# Changes to a minibinder against FliJ

The target was the flagellar FliJ protein of Anaerolinea thermolimosa.

Target sequence: MSMPPAFSLQSVLDVRHNRVEALEIELGRLLAMQLNAQNLLAGLCETQKGLMNQLVEAQQGEIDLFKIRVLHDDLRVVGERMETVKEELSRLEMQIEKKRRDLVAARQEEETLQILRRKRLEAYQAEQARVEMAFQDDLYIAQAFRQRYQEI

Starting binder: SLSIEELTLELAEVLRAALSDDDLSSSFTAETVDSIEEKYSPEQIDEAGEKALEIVNEERKAQQ

Computed backbone of the complex, before any changes:
């Protein structure tokens, strides 16, 4: 019978929905990068601890200056890598926080339009129910009138 | 003869009414949207709707 009317702001809603999805995907990517960087940093921390323990042991008893130099060089390299990863984590944290704020804002815009769309659909359905009830009442009155004439 | 600025304000009122929880706002939004659709082109409604949405969402942010 009658189709529900097209939502007059559907194109605006579709743009907002697509923006939300794009922001969700990008946030997921940034969070995966953060997790990977955190895991790398944890591994570097364990490597550093191991090298420091080896350095302490190399300074006890018979001292091997070549081994101590190698351990110091290894510690310097690991420390430089750790600082690079910490800088990346700091940049990622700022990017993630910005993306979260953008996503909250985008979700609010979509929600506003979804509420309007829902209320428009509900109003349409309520009107269709009233029209159907009025039609049913008219049929009942007509049928009662015909039955009375037939009994006469 | 009606301007985009006037339509923007009218659509902002529709959006504010939609965010309300009362039944009178639902009747207002339906009647107002029907009137707007008779007066304005889909392109005008899209442009003004973008602006109206920005206004209302800034108001929602200020209430948080």
């Amino acid at each position: 019978m009658s189709m529900p009317p097209a939502f007059s702001l559907q194109s605006v809603l579709d743009v907002r929905h697509n923006r939300v999805e794009a922001l969700e995907i990008e946030l997921g990517r940034l969070l995966a990068m953060q997790l990977n960087a955190q895991n790398l940093l944890a591994g570097l921390c364990e490597t550093q601890k191991g090298l420091m323990n080896q350095l302490v042991e190399a300074q006890q008893g018979e001292i091997d200056l070549f081994k101590i130099r190698v351990l110091h060089d290894d510690l310097r390299v690991v420390g430089e890598r750790m600082e690079t990863v910490k800088e990346e984590l700091s940049r990622l944290e700022m990017q993630i926080e910005k993306k979260r704020r953008d996503l909250v804002a985008a979700r609010q815009e979509e929600e506003t339009l979804q509420i309007l769309r829902r209320k428009r659909l509900e109003a349409y359905q309520a009107e269709q129910a009233r029209v159907e009830m009025a039609f049913q009442d008219d049929l009942y009155i007509a049928q009662a009138f015909r039955q009375r004439y037939q009994e006469i | 003869s009606l301007s985009i600025e006037e339509l923007t304000l009218e659509l902002a009122e529709v959006l504010r009414a939609a965010l309300s929880d009362d039944d009178l706002s639902s009747s207002f939004t339906a009647e107002t949207v029907d009137s707007i659709e008779e007066k304005y082109s889909p392109e005008q409604i899209d442009e003004a709707g973008e602006k109206a949405l920005e206004i209302v969402n800034e108001e929602r942010k200020a209430q948080q």

All structures and effects on binding described here were computed, not measured.

## Trial 1: Thr29 to Met, Asn57 to Thr

The binder's Thr29, in helix 2, only grazed the target's Leu116 and Arg120, while Asn57, in helix 3, rested against the target's Glu109. With methionine and threonine in their places, the modelled interface improved, and this design became the current lead. Met29 lay against the target's Leu116 and Lys119, and Thr57 kept the old contact. Methionine's longer, nonpolar reach may have helped, though neither change was tested alone.

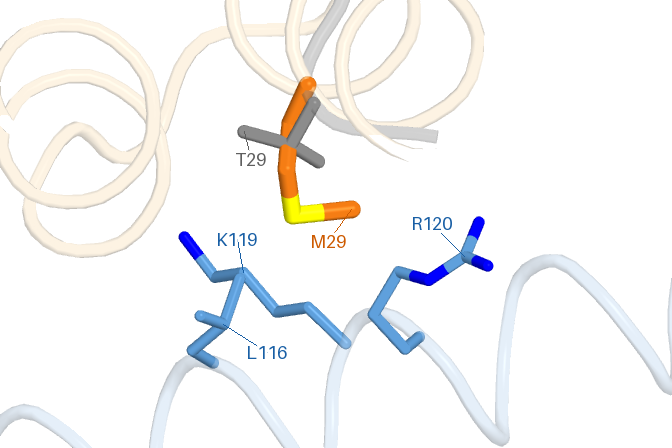
Thr29 to Met near Leu116, Lys119 and Arg120, with the old side chain gray, the new one orange and target residues blue. Here and below, any dashes link polar atoms that lie close in one sampled model; only those that persist from model to model count as bonds in the text.

## Trial 2: Ala30 to Ser, Val33 to Leu

Both binder positions faced the target's Arg120 from helix 2, Ala30 brushing it and Val33 pressing against it. The pair of changes was predicted to strengthen binding and was carried forward. Ser30 made a backbone hydrogen bond to that arginine, and Leu33 maintained the contact, perhaps fitting its hydrocarbon stem better.

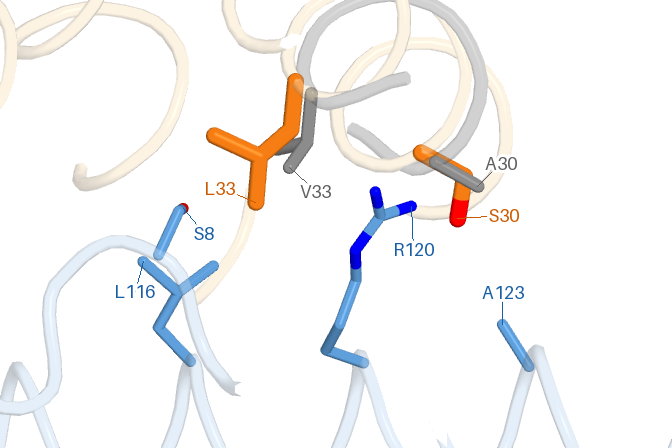
Val33 to Leu and Ala30 to Ser, with the target's Leu116 and Arg120.

## Trial 3: Asp34 to Ile, Ile45 to Pro, Lys61 to Gln

In the current lead, Asp34 formed a salt bridge with the target's Arg120, Ile45 covered its Ser8 and Leu9, and Lys61 skimmed its Ala105 and Gln108. The modelled interface deteriorated sharply, and the changes were dropped. The variant could not be placed reliably. Isoleucine cannot form a salt bridge, and proline may have disturbed helix 3.

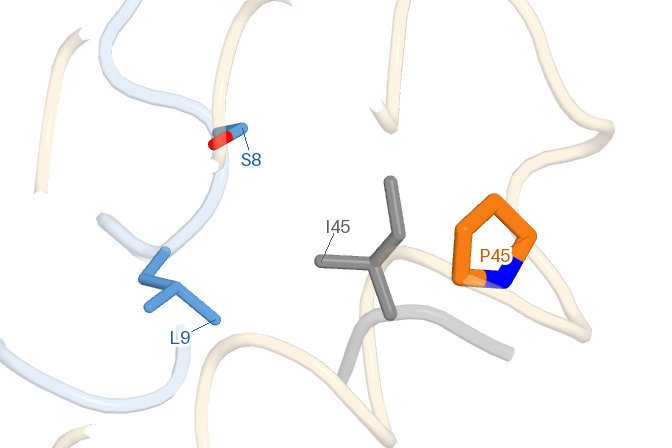
Ile45 to Pro by the target's Ser8 and Leu9, overlaid on the earlier pose.

## Trial 4: Leu2 to Gly, Leu11 to Tyr

Neither Leu2, in the binder's opening loop, nor Leu11, in helix 1, touched the target consistently. Predicted binding stayed about level, so the current lead stood. Tyr11 hydrogen-bonded to the target's Ser8 and met its Leu9, but the binder's Val14 lost contact with the target's Leu116, possibly cancelling the gain.

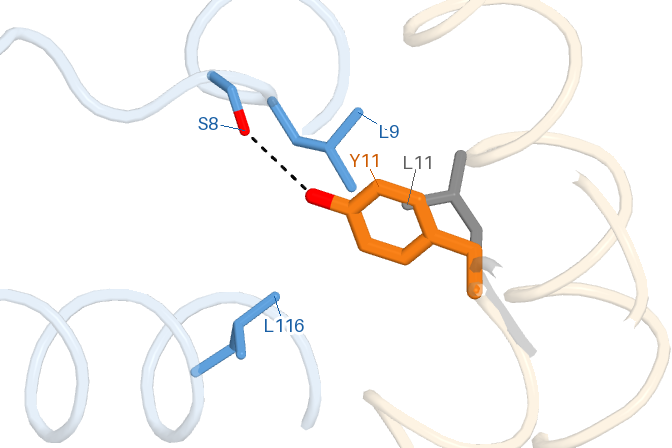
Leu11 to Tyr, with the target's Ser8, Leu9 and Leu116.

## Trial 5: Ala18 to Trp, Leu19 to Gln

The binder's Ala18, in helix 1, sat against the target's Leu116 and made a backbone hydrogen bond to its Lys119. Neighbouring Leu19 touched the target's Thr112. The variant was predicted to bind far more weakly and was discarded. Trp18 kept the hydrogen bond but traded Leu116 for the target's Thr112 and Ile115, while Gln19 disengaged. The binder's Arg60 also lost its salt bridge, suggesting that the bulky ring may have shifted the fit.

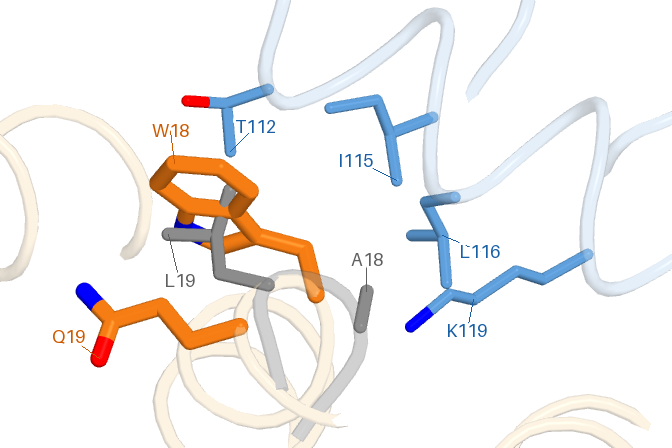
Ala18 to Trp and Leu19 to Gln, with the target's Thr112, Ile115, Leu116 and Lys119.

## Trial 6: Gly49 to Arg, Leu53 to Phe, Arg60 to Glu

Along the binder's helix 3, Gly49 just reached the target's Leu9, and Leu53 nestled among its Arg16, Glu109, Thr112 and Leu113. Arg60 formed a salt bridge with the target's Glu111 and hydrogen bonds to its Thr112 and Gln108 backbone. These changes were predicted to weaken binding greatly and were not kept. No dependable arrangement emerged. Charge repulsion from Glu60 and crowding by the larger residues were both plausible causes.

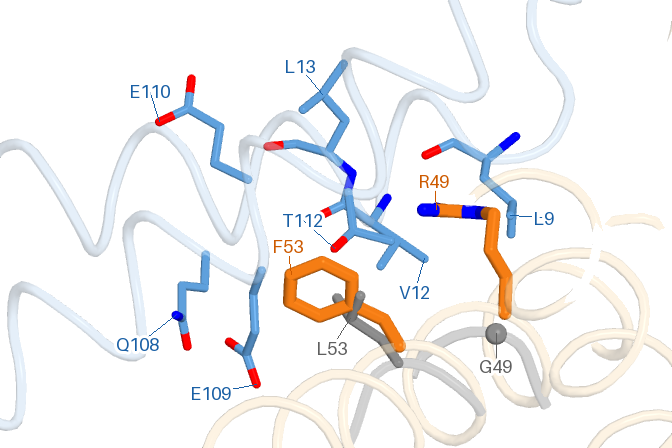
Leu53 to Phe and Gly49 to Arg near the target's Leu9, Glu109 and Thr112, overlaid on the earlier pose.

## Trial 7: Leu15 to Phe, Met29 to Ala, Glu58 to Ala

The binder's Leu15, in helix 1, touched the target's Thr112, Met29 lay on its Leu116 and Lys119, and Glu58 had no lasting partner. The modelled interface was essentially no better or worse, and the current lead remained. Phe15 spread across the target's Leu9, Thr112, Leu113 and Leu116, whereas Ala29 scarcely reached Leu116. Gain and loss may have balanced.

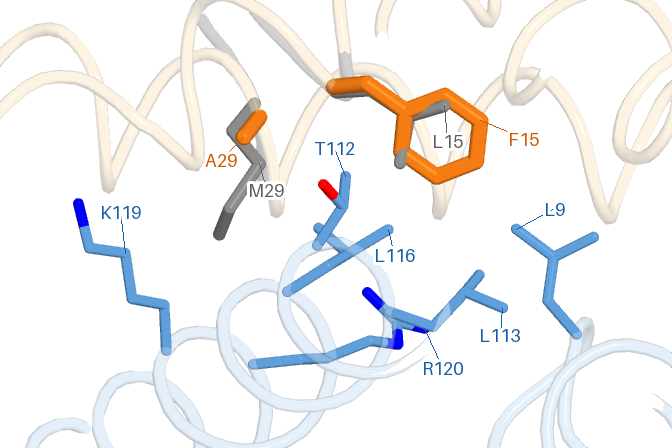
Leu15 to Phe and Met29 to Ala, with the target's Leu9, Thr112, Leu113, Leu116 and Lys119.

## Trial 8: Ile45 to Leu, Gln64 to Leu

The binder's Ile45 rested on the target's Ser8 and Leu9, and the terminal Gln64 brushed its Gln108. Leucine at both sites made little difference to predicted binding and was not adopted. Leu45 held its neighbours only loosely and Leu64 made no persistent contact, suggesting that these positions contributed modestly.

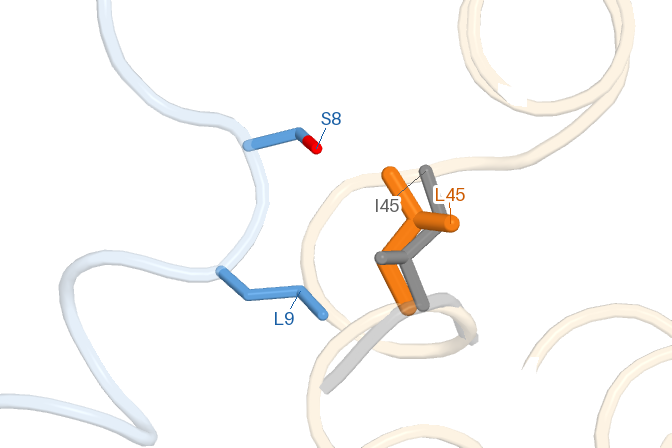
Ile45 to Leu beside the target's Ser8 and Leu9.

## Trial 9: Val14 to Met, Leu33 to Asp, Glu37 to Ile

The binder's Val14 touched the target's Leu116, and Leu33 its Arg120. Glu37, in helix 2, linked the target's Ser8 and Arg120 through a hydrogen bond and a salt bridge. The modelled interface deteriorated, and the variant was set aside. Met14 moved to Arg120 and Asp33 bonded to both Ser8 and Arg120, but the binder's positions 34 and 37 lost their salt bridges. The new polar network apparently did not replace the old one.

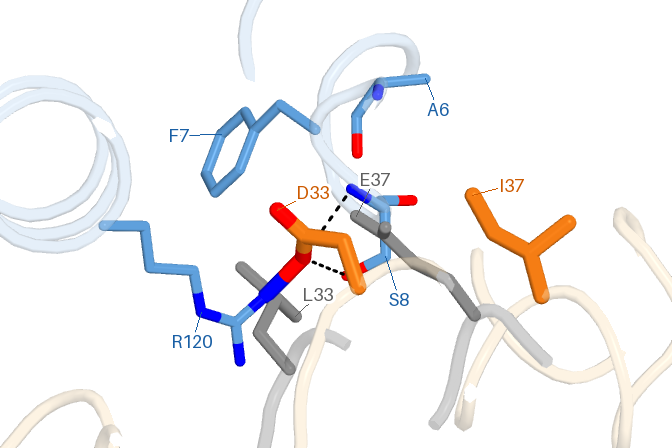
Leu33 to Asp and Glu37 to Ile near the target's Ser8 and Arg120, with the old binder overlaid on the new pose.

## Trial 10: Ala18 to Gln, Met29 to Tyr, Leu53 to Tyr

The binder's Ala18 and Met29 both met the target's Leu116 and Lys119, while Leu53 sat between its Arg16 and Leu113. Predicted binding fell steeply, leaving the current lead in place. The variant's position on the target was uncertain. Each replacement was larger and more polar, which may have been too much for these close contacts.

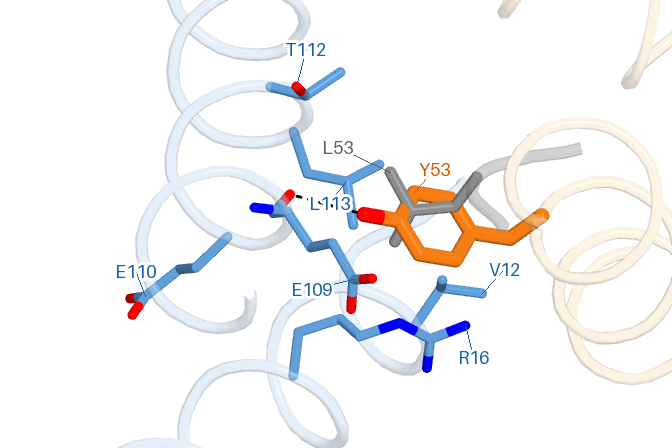
Leu53 to Tyr among the target's Arg16, Glu109, Thr112 and Leu113.

## Trial 11: Leu15 to Glu, Asp21 to Leu, Leu33 to Arg

The binder's Leu15 contacted the target's Thr112, the loop residue Asp21 grazed its Lys119, and Leu33 leaned on its Arg120. A severe weakening of binding was predicted, and nothing was retained. No trustworthy complex was obtained. Glu15 would have brought charge to a leucine-rich patch, and Arg33 would have faced another arginine, both probably costly.

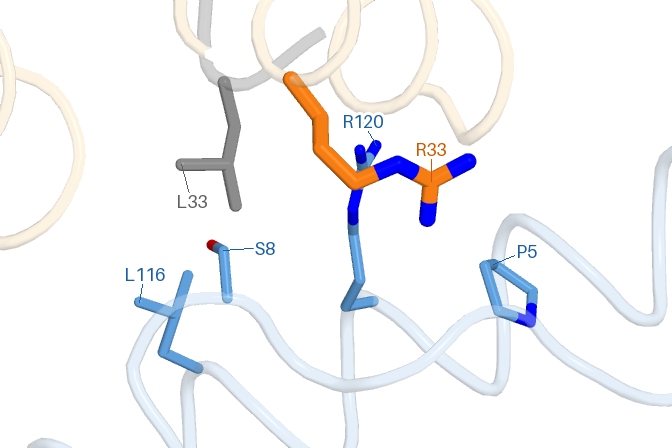
Leu33 to Arg near the target's Leu116 and Arg120, overlaid on the earlier pose.

## Trial 12: Leu33 to Phe, Glu50 to Asp

The binder's Leu33 adjoined the target's Arg120, while Glu50, in helix 3, touched its Val12 and formed a salt bridge with its Arg16. The modelled interface held roughly steady, and the current lead was kept. Asp50 preserved both interactions. Phe33 additionally reached the target's Phe7, Ser8, Leu9 and Leu116, so broader contact did not guarantee a predicted gain.

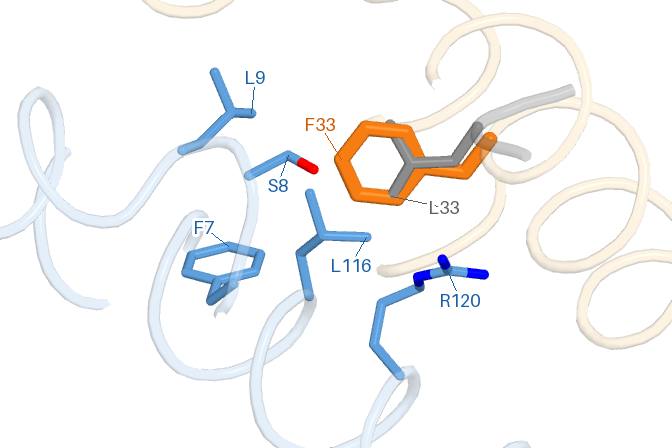
Leu33 to Phe, with the target's Phe7, Ser8, Leu9, Leu116 and Arg120.

## Trial 13: Leu19 to Ser, Glu37 to Asp, Arg60 to Tyr

The binder's Leu19 met the target's Thr112, Glu37 bridged its Ser8 and Arg120, and Arg60 bonded to its Gln108, Glu111 and Thr112. Together the changes were predicted to weaken binding, and they were abandoned. Asp37 retained its polar bonds, but Ser19 fell away and Tyr60 merely rested against Gln108. The losses around the target's Glu111 and Thr112 seemed the likelier cause.

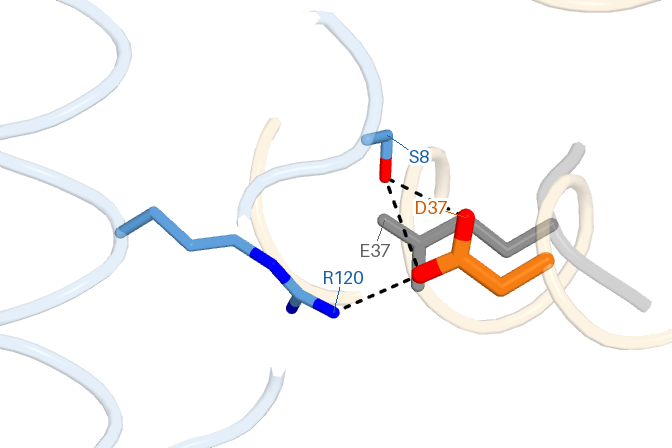
Glu37 to Asp, with the target's Ser8 and Arg120.

## Trial 14: Asp34 to Tyr, Glu37 to Gln

Both binder acids formed salt bridges with the target's Arg120, and Glu37 also bonded to its Ser8. With neutral replacements the modelled interface deteriorated, so the acids stayed. Tyr34 found no stable partner, while Gln37 hydrogen-bonded to Ser8 and Arg120. A neutral hydrogen bond was probably a poor substitute for charge pairing.

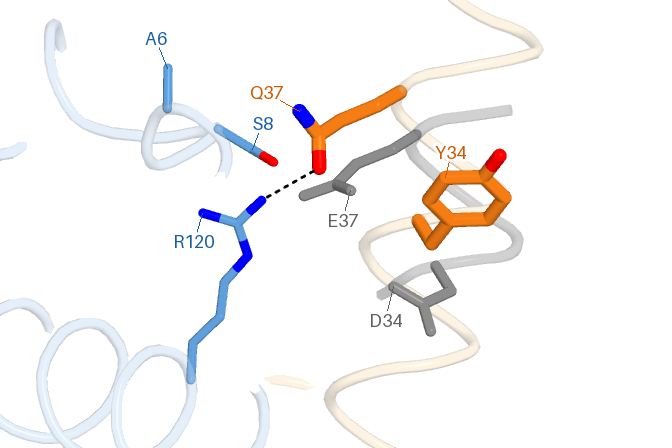
Glu37 to Gln and Asp34 to Tyr near the target's Ser8 and Arg120.

## Trial 15: Ser30 to Lys, Leu33 to Ile

The binder's Ser30 made a backbone hydrogen bond to the target's Arg120, and Leu33 lay alongside that arginine. Predicted binding weakened, and the current lead was unchanged. Ile33 kept its contact, but Lys30 lost the bond. A positive charge near the arginine may have been unfavorable, as may isoleucine's different branching.

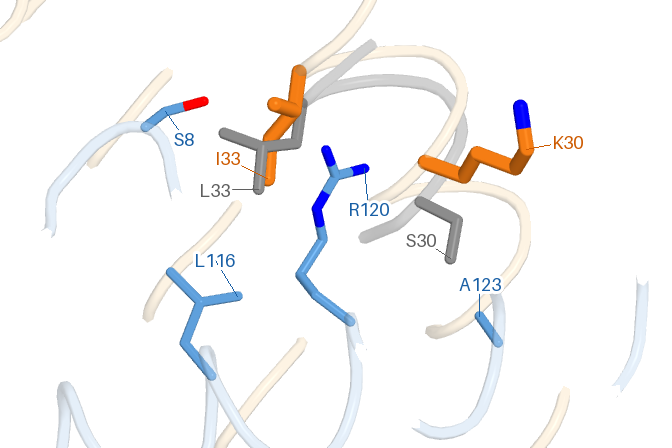
Leu33 to Ile and Ser30 to Lys near the target's Leu116 and Arg120.

## Trial 16: Leu15 to Phe, Leu53 to Phe, Lys61 to Leu

The binder's Leu15 and Leu53 shared the target's Thr112, with Leu53 also meeting its Arg16, Glu109 and Leu113. Lys61 lightly touched the target's Ala105 and Gln108. The modelled interface deteriorated, and the changes were dropped. Phe15 reached the target's Leu9, Leu113 and Leu116, Phe53 kept the old neighbours, and Leu61 disengaged. The binder's Arg60 lost its salt bridge, perhaps because the rings displaced helix 3.

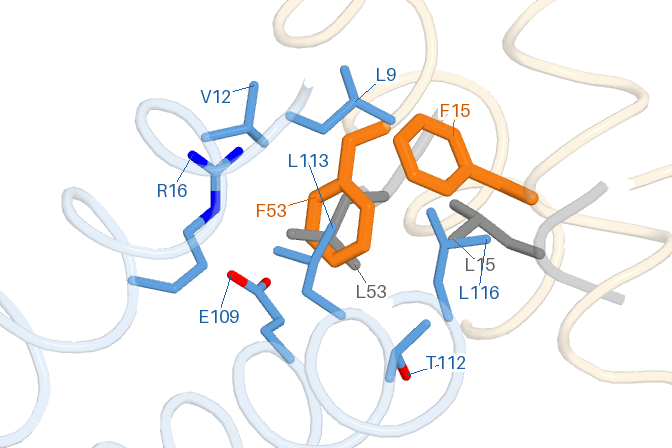
Leu53 to Phe and Leu15 to Phe, with the target's Leu9, Arg16, Thr112, Leu113 and Leu116.

## Trial 17: Ala18 to Leu, Leu53 to Met

The binder's Ala18 fitted against the target's Leu116 and Lys119, and Leu53 spanned its Arg16, Glu109, Thr112 and Leu113. This pair was predicted to weaken binding and went no further. Leu18 touched more of the target, but the binder's positions 18 and 20 lost their backbone hydrogen bonds to Lys119. Met53 retained only Glu109 and Leu113. Shape apparently mattered as well as hydrophobicity.

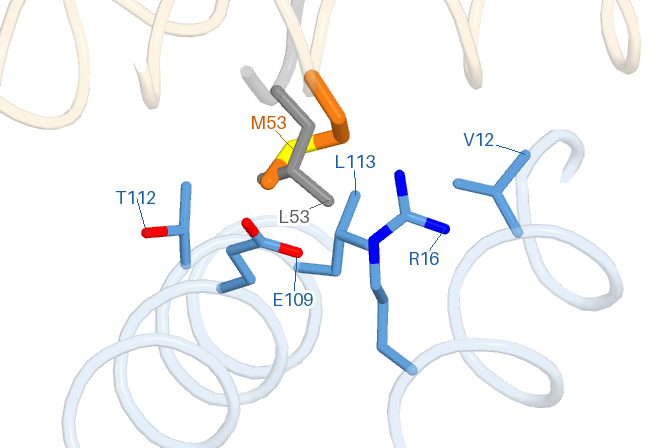
Leu53 to Met, with the target's Arg16, Glu109, Thr112 and Leu113.

## Trial 18: Ala18 to Gly, Glu37 to Ser

The binder's Ala18 set its methyl group against the target's Leu116, and Glu37 joined its Ser8 and Arg120. On shortening both, the modelled interface deteriorated, and the current lead stood. Gly18 kept only the backbone bond to the target's Lys119, and Ser37 only the bond to Ser8. The binder's Val14 and Leu15 also lost contacts, suggesting that helix 1 had loosened.

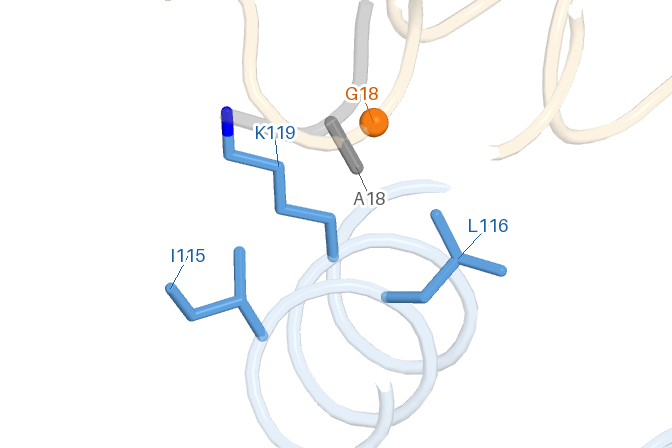
Ala18 to Gly near the target's Ile115, Leu116 and Lys119.

## Trial 19: Leu11 to Tyr, Leu15 to Tyr, Lys61 to Ile

The binder's Leu11 had no regular partner, Leu15 touched the target's Thr112, and Lys61 skimmed its Ala105 and Gln108. The changes were predicted to strengthen binding and were adopted. Tyr11 met the target's Leu9, Tyr15 covered its Leu9, Thr112, Leu113 and Leu116, and Ile61 settled against Ala105. Wider nonpolar coverage probably outweighed the loss of the binder's Ser30 backbone bond, though no single change could be credited.

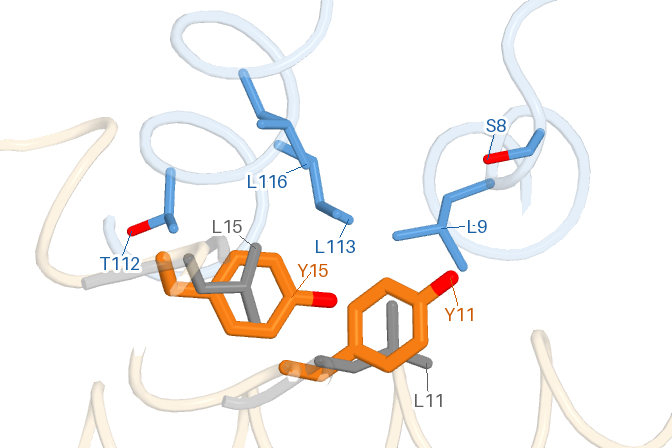
Leu15 to Tyr and Leu11 to Tyr, with the target's Leu9, Thr112, Leu113 and Leu116.

## The resulting design

The best design combined the changes from trials 1, 2 and 19. Its modelled interface was confidently placed and far better than that of the starting binder.

Final binder: SLSIEELTLEYAEVYRAALSDDDLSSSFMSETLDSIEEKYSPEQIDEAGEKALEIVTEERIAQQ

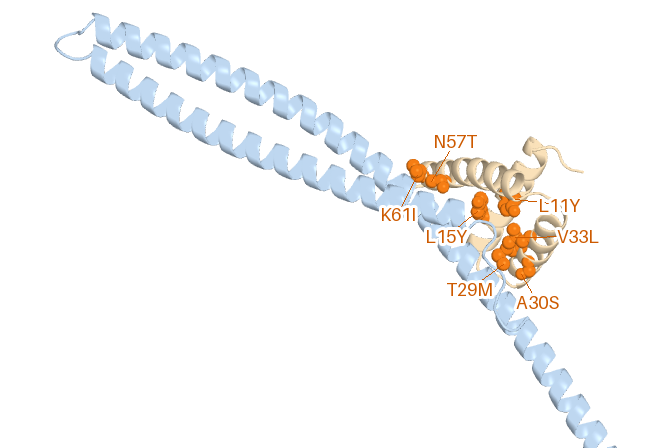
The final complex, with the target pale blue, the binder pale orange and changed side chains as orange spheres.

## What the predictions favored

The predictions favored covering the target's Leu9, Thr112, Leu113 and Leu116 with well-fitted, largely nonpolar side chains. On the binder, that meant tyrosines at 11 and 15, methionine at 29, and leucines at 19, 33 and 53, with phenylalanine tolerated at 33. Alanine suited position 18, where backbone bonds to the target's Lys119 lay close by. Every variant replacing Ala18 or Leu53 fared worse, though always alongside other changes.

Around this patch, the predictions favored complementary charges: acids at binder positions 34 and 37 for the target's Arg120, and arginine at 60 for its Glu111. They disfavored variants that removed these charges, placed charge at 15 or 33, added lysine at 30, or put proline in helix 3. Extra contacts were not enough when established salt bridges or backbone bonds to Lys119 were lost.